The target was the transferrin binding protein-like solute binding protein from Neisseria.

Target sequence: MTGEQKSYDFVLGDITPTSGSHAVPTSGTATYSGLSLISNIGGGAWSQGTSRFDVDFGRKTINGIVSTSPYTLNLSGNIDGASFNGDKDGISMKGNFYGPNAAELGGVFKGSAIEGDITNFTGSFGAKKQ

Starting minibinder: GLLIFHLNLKNDENPVDIVRAIVLDGDSDEIKVAEIDLKKKEITGYEPSEEKKEKIIEKVREALQ

The two are predicted to dock like this:
């Protein structure tokens, strides 16, 4: 089993605190925009794309779209403290809010099978509050 | 800002001394290709702050486990 490539994504940043004057909000909504990376598992190829997220801090929901030509991937999950995670339509994601007052968010995702295609992929995203 | 790392590892090298990475810098929205030398604790192709350099190397070592 030599010669096969492995891909590994991670995000580095200062996780938003869960208490205090700069903590993750507990009410209201926000939109985030940024970038994404996606690659097929086992290959060396990767693509850069965009990301957009709608966050509802009161309901503790996060819904986003990662777009790279020609694909659009929907991500959905729930907030737990400064973190979030979810699993929707065969795509799992997890991540954190970063910076004061959830100024940014970032995370990783992976999945298989995109609407009639059988594809193993991994990826990551990073976005700033608008 | 955030830093997003995409590591591409070949499983046939042992020990792994140098890791190649795609780095997405959230402050500049630029993508850079970096080499991370785990033995010398050096990063080329991307110039992190001194504080972030140690964190990056530690995260890469965790990924190799």
């Amino acid at each position: 089993m030599t010669g096969e490539q492995k891909s590994y994504d991670f995000v580095l940043g200062d996780i938003t605190p869960t208490s205090g004057s700069h903590a993750v909000p507990t009410s209201g909504t926000a939109t985030y925009s940024g970038l994404s990376l996606i690659s097929n598992i086992g290959g060396g190829a990767w693509s850069q794309g965009t990301s957009r997220f709608d966050v509802d801090f009161g309901r503790k929901t996060i819904n986003g779209i990662v777009s790279t030509s020609p694909y659009t991937l929907n991500l959905s999950g729930n907030i737990d403290g400064a973190s979030f995670n979810g699993d929707k339509d065969g795509i799992s994601m997890k991540g954190n809010f970063y910076g004061p007052n959830a100024a940014e968010l970032g995370g990783v995702f992976k999945g298989s099978a995109i609407e009639g295609d059988i594809t193993n992929f991994t990826g990551s995203f990073g976005a700033k509050k608008q | 800002g955030l830093l997003i790392f995409h590591l591409n590892l070949k499983n046939d090298e042992n020990p792994v001394d140098i890791v190649r990475a795609i780095v997405l810098d959230g402050d500049s929205d630029e993508i850079k290709v970096a080499e991370i030398d785990l033995k010398k604790k050096e990063i080329t192709g991307y110039e992190p702050s001194e504080e972030k350099k140690e964190k990056i190397i530690e995260k890469v070592r965790e990924a190799l486990q």

All structures and outcomes here were computed, and none was checked by experiment.

## Candidate 1: L7→M

Binder L7, in the first strand, made a backbone hydrogen bond with target Y8 and packed against target Y8 and F10. Methionine was predicted to be neutral, and the starting design remained the baseline. M7 kept both interactions with Y8 but left F10, and the pose shifted. Binder H6 reached target L37 and S39 while binder I22 and L24 lost some packing, so gains and losses may have cancelled.

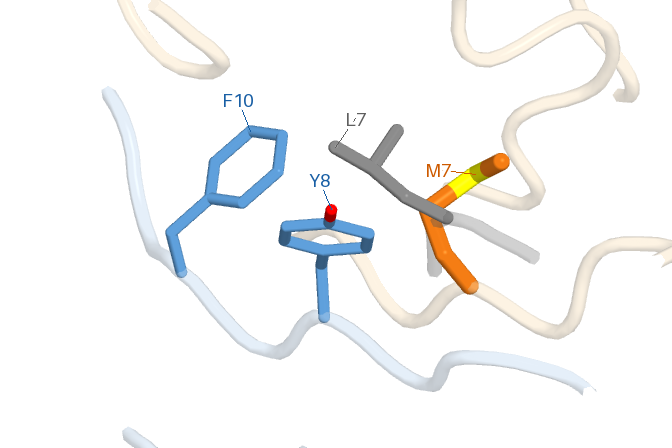
L7→M beside target Y8 and F10, with the old side chain gray, the new one orange and target residues blue. Dashes in these pictures mark polar contacts in a single prediction; only those that persist from model to model count as bonds in the text.

## Candidate 2: D12→N

Binder D12 rested against target G3 from a loop. Swapping it for asparagine left predicted affinity essentially unchanged, and the mutation was dropped. N12 only grazed G3, suggesting that neither this contact nor the negative charge mattered much.

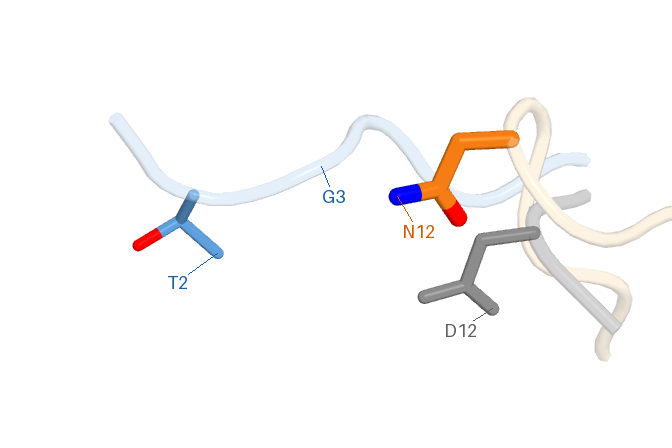
D12→N near target T2 and G3.

## Candidate 3: I22→M

In the binder's second strand, I22 lay against target W46. The methionine variant was inferior by the score and was set aside. M22 still touched W46, so the contacts gave no clear explanation. A flexible chain may have supported the indole ring less well than the more rigid isoleucine.

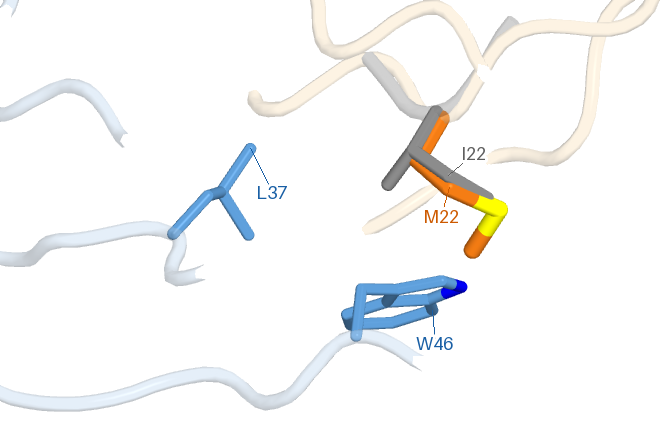
I22→M with target L37 and W46.

## Candidate 4: L7→I

Binder L7, which sat against target Y8 and F10, was replaced by its isomer. This was predicted to diminish binding, and leucine stayed. I7 preserved the backbone bond and both aromatic contacts, and binder L9 and L64 even gained packing on target Y8. With no lost contact to blame, one possibility was that branching next to the backbone fitted poorly here.

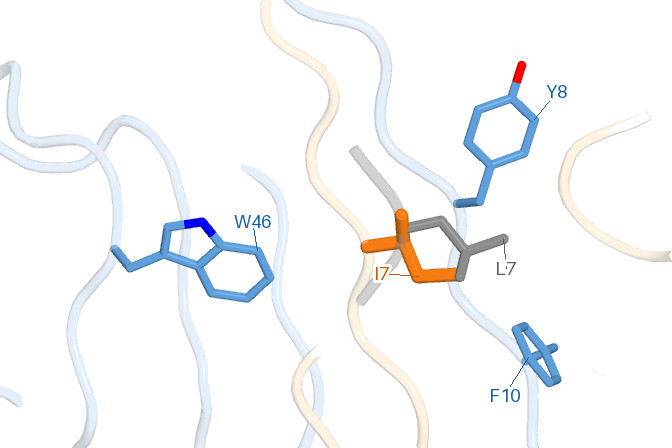
L7→I among target Y8, F10 and W46.

## Candidate 5: L2→V

Near the binder's N-terminus, L2 packed against target V11, Y98 and E104. Valine scored about level with the baseline and was not adopted. In a shifted pose, V2 kept Y98 and traded the other partners for target G13, while binder I4 moved from target F125 to G106. The strand seemed able to compensate for a smaller side chain.

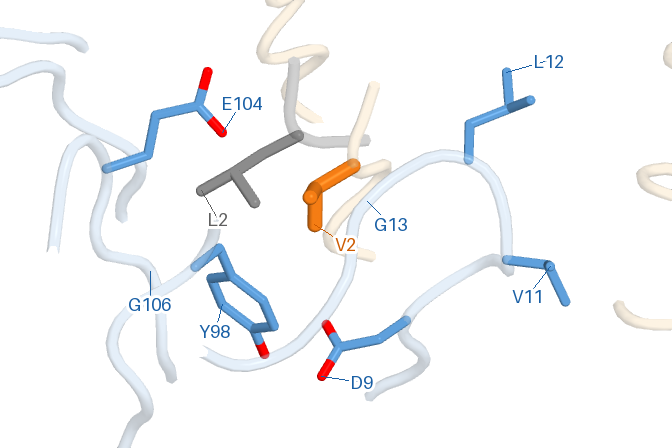
L2→V with target D9, V11, L12, G13, Y98, E104 and G106.

## Candidate 6: I31→Q

Binder I31, in the third strand, touched target W46 and Q48. Predicted affinity was lower with glutamine, so the baseline held. The pose changed, with Q31 hydrogen-bonding to the backbone of target S33 and lying against target G34 and L35. Binder I4 and L7 lost their packing on target F125 and F10, respectively. The new polar bond probably could not repay the disrupted hydrophobic contacts.

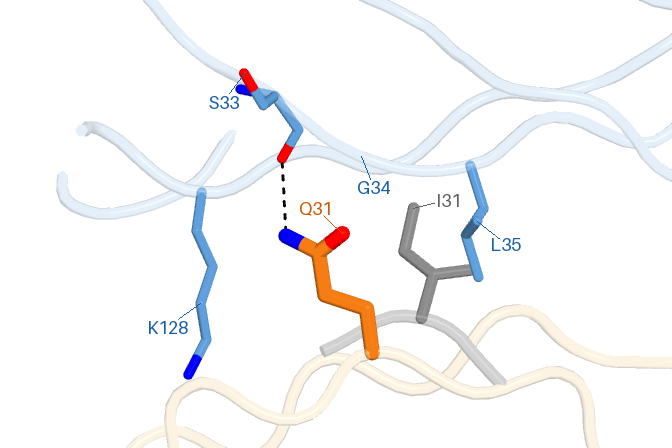
I31→Q near target S33, G34, L35 and K128, with the old binder laid onto the new pose.

## Candidate 7: L9→V

Binder L9 paired with target K6 through a backbone hydrogen bond. Shortening it to valine was predicted to be neutral, and leucine was retained. V9 made the same bond, which plausibly explained the tolerance, since the side chain had no steady packing partner on the target in this baseline.

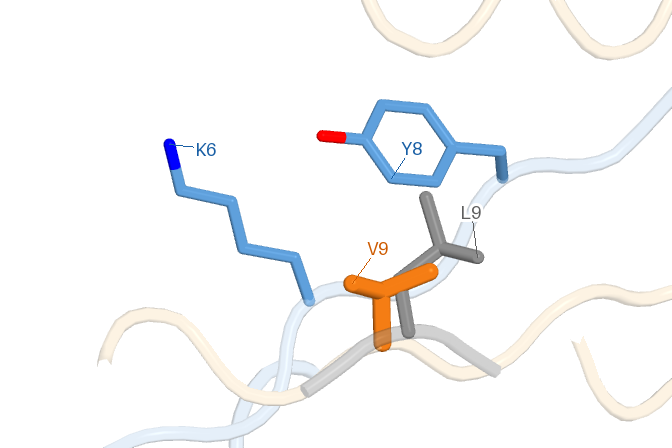
L9→V beside target K6 and Y8.

## Candidate 8: N11→E

Binder loop residue N11 formed a backbone hydrogen bond with target E4 and leaned on target K6. Glutamate made no appreciable difference to the score and was not carried forward. E11 reproduced both contacts without forming a salt bridge to K6, so the added charge apparently found no use.

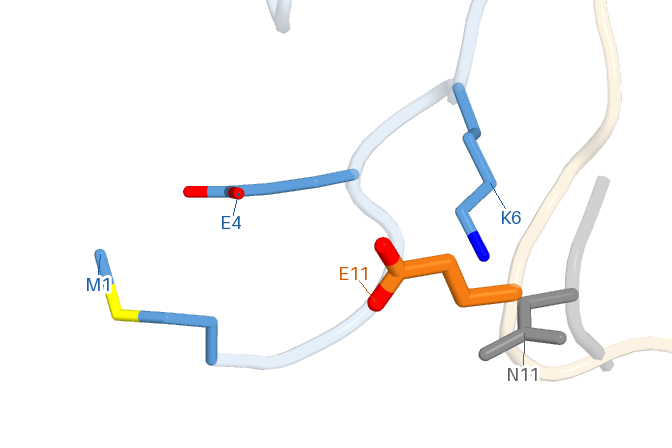
N11→E near target M1, E4 and K6.

## Candidate 9: L7→V and K52→A

Binder L7 packed against target Y8 and F10, whereas K52, in the binder's helix, only brushed target L12. Together the mutations were predicted to be deleterious, and both were discarded. V7 kept the backbone bond but packed on neither ring, and A52 remained marginal. Valine's short, branched side chain was a plausible cause, echoing isoleucine at this position, but its effect was not isolated.

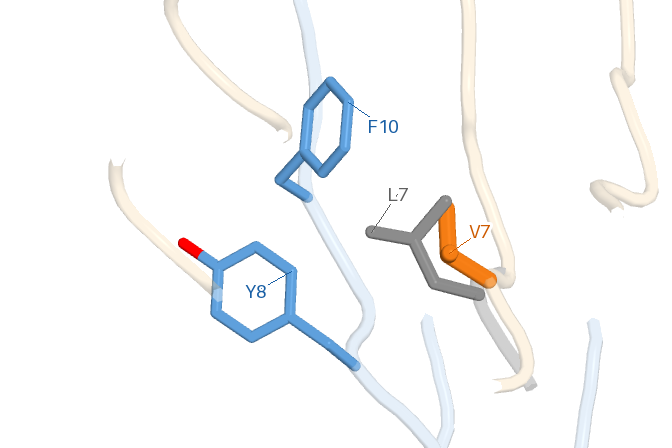
L7→V beside target Y8 and F10.

## Candidate 10: L24→Y

Binder L24, in the second strand, covered target L35 and L37. The tyrosine variant was far superior by the score and became the baseline. Y24 packed only on L35, while binder L2 gained target G126 and binder H6 gained target W46; binder D29 and K55 lost contacts. The broad ring may have covered L35 better or reseated the sheet, although the contacts did not account for so large a gain.

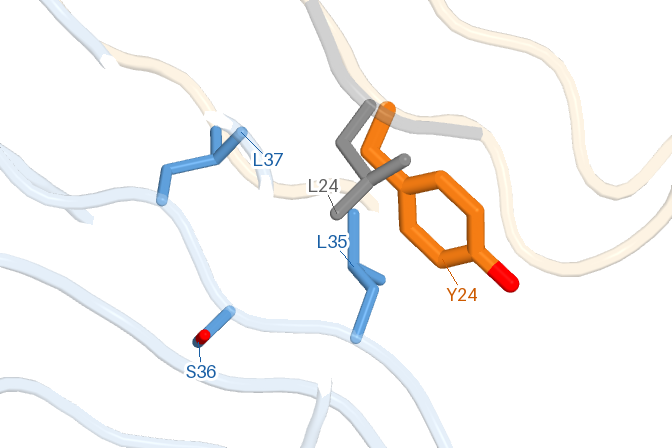
L24→Y with target L35, S36 and L37.

## Candidate 11: N8→F

In the binder's first strand, N8 hydrogen-bonded to target S7. Phenylalanine was predicted to boost binding and joined Y24 in the baseline. F8 gave up that bond and packed against target W46, and binder L9 now leaned on target K6. Covering the tryptophan with an aromatic ring was probably worth more than a polar bond that competed with water.

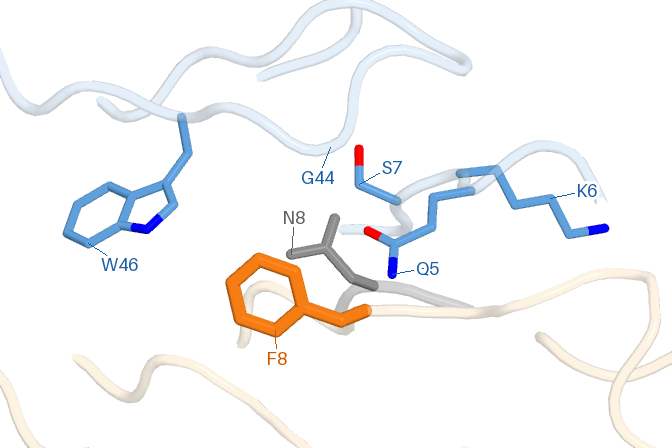
N8→F among target Q5, K6, S7, G44 and W46.

## Candidate 12: F5→Y and V60→Q

Binder F5 and the helix residue V60 both packed against target F10, with F5 also bonding to its backbone. Predicted affinity was far lower for the double mutant, which was rejected. The complex could not be modelled reliably, leaving no new contacts to interpret. Both mutations added polar groups around F10, where burial could be costly, but their effects could not be separated.

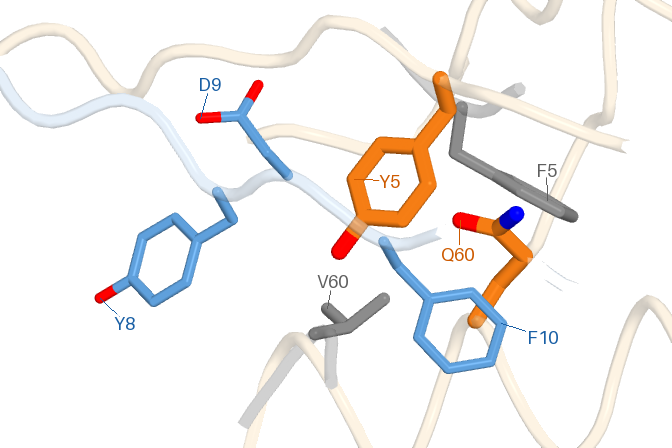
F5→Y and V60→Q with target Y8, D9 and F10.

## Candidate 13: N11→L and R20→E

In this baseline, binder N11 hydrogen-bonded to target K6 and the backbone of target E4, and also packed on K6. Binder R20, in the second strand, had no lasting target contact. The pair was predicted to be beneficial, and both mutations entered the baseline.

L11 replaced the hydrogen bonds with packing on E4 and K6, binder L9 gained target Y8, and E20 made no consistent contact. Leucine may have suited the aliphatic stretches of those charged side chains, though the charge reversal at binder position 20 could also have contributed.

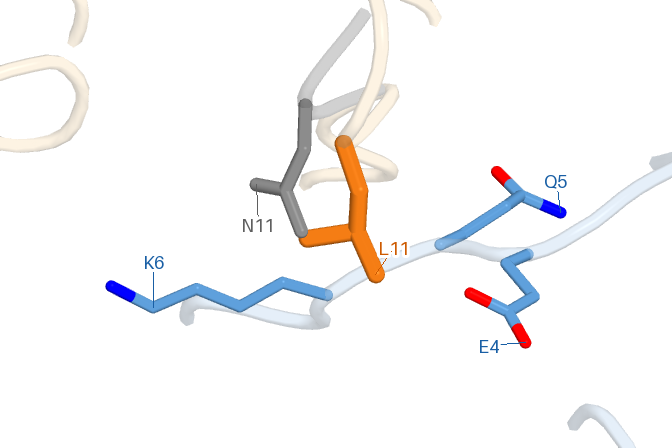
N11→L near target E4, Q5 and K6.

## Candidate 14: F5→I and H6→Q

Binder F5 packed on target F10 and paired with its backbone, while binder H6 hydrogen-bonded to and packed on target D9 and S39. This combination was far inferior by the score and went no further.

I5 retained the F10 interactions, and Q6 kept both hydrogen bonds but lost packing on S39. Binder L2 lost its bond to target E104 and its contact with target G126, and binder L9 left target Y8. Removing two rings may have loosened the strand's fit, but neither mutation could be blamed alone.

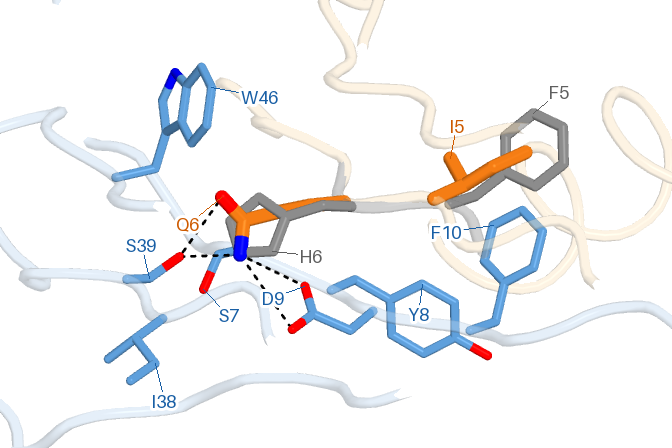
F5→I and H6→Q with target S7, Y8, D9, F10, I38, S39 and W46.

## Candidate 15: E30→K

Binder E30, in the third strand, had no stable contact with the target. Reversing its charge was predicted to be neutral, and the baseline stood. K30 found no partner either, consistent with a position outside the interface.

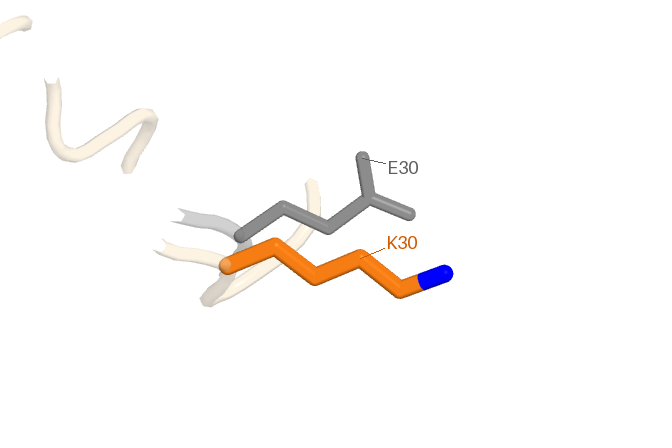
E30→K, with no target residue close enough to be drawn.

## Candidate 16: L9→V and G26→T

By now binder L9 packed against target K6 and Y8, in addition to its backbone bond with K6. The backbone of binder loop residue G26 bonded to target K128. The two mutations were predicted to diminish binding and were not kept.

V9 lost its packing on K6. T26 kept K128, hydrogen-bonded to target E104 and touched target G126, while binder L2 lost its bond to E104 and its contact with G126. Threonine may have displaced L2. However, valine's earlier neutrality predated L9's packing contacts, so either mutation could have been responsible.

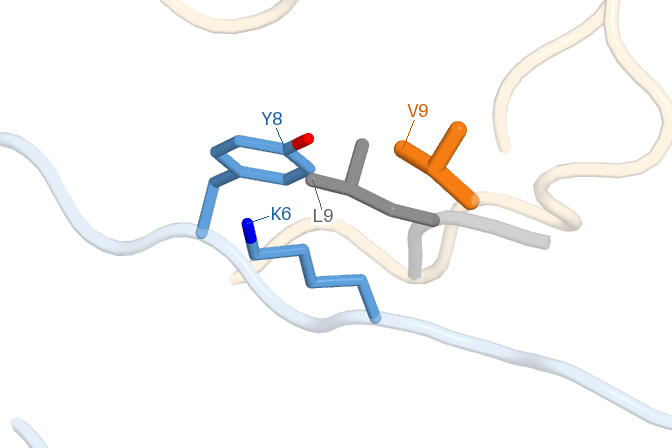
L9→V next to target K6 and Y8.

## Final design and target preferences

The best design was candidate 13, carrying N8→F, N11→L, R20→E and L24→Y. It was far superior to the start by the score, and its interface was predicted with confidence.

Final sequence: GLLIFHLFLKLDENPVDIVEAIVYDGDSDEIKVAEIDLKKKEITGYEPSEEKKEKIIEKVREALQ

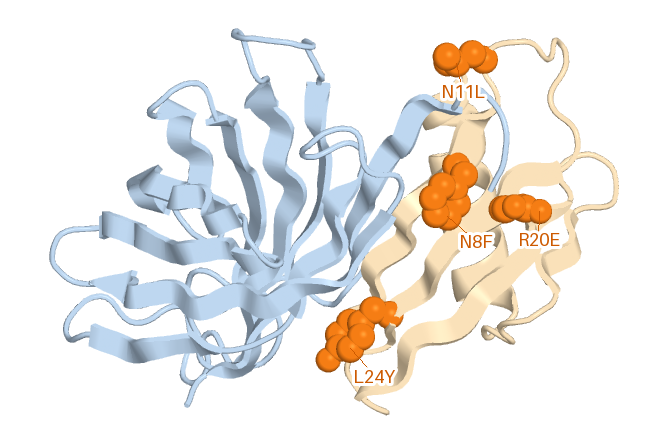
The final complex, with the target pale blue, the binder pale orange and side chains differing from the start as orange spheres.

The predictions favored a binder strand paired along the target's edge, with binder L3, F5, L7 and L9 bonded to the backbones of target L12, F10, Y8 and K6. Hydrophobic side chains surrounded target Y8 and F10, notably binder F5, L7 and V60, with leucine preferred over isoleucine at position 7. Binder H6 supplied hydrogen bonds to target D9 and S39.

The clearest predicted gains came from aromatic rings: binder Y24 on target L35 and binder F8 on target W46. Isoleucine was preferred to methionine at binder position 22, also against W46, and to glutamine at 31. Binder L11 against target E4 and K6 was favored in combination with E20, while the substitutions tried at binder positions 2, 12 and 30 mattered little.

The predictions argued against β-branching at binder position 7 and, on the evidence of paired mutations only, against adding polarity around target F10, replacing binder F5 and H6 together, or shortening binder L9 while enlarging G26.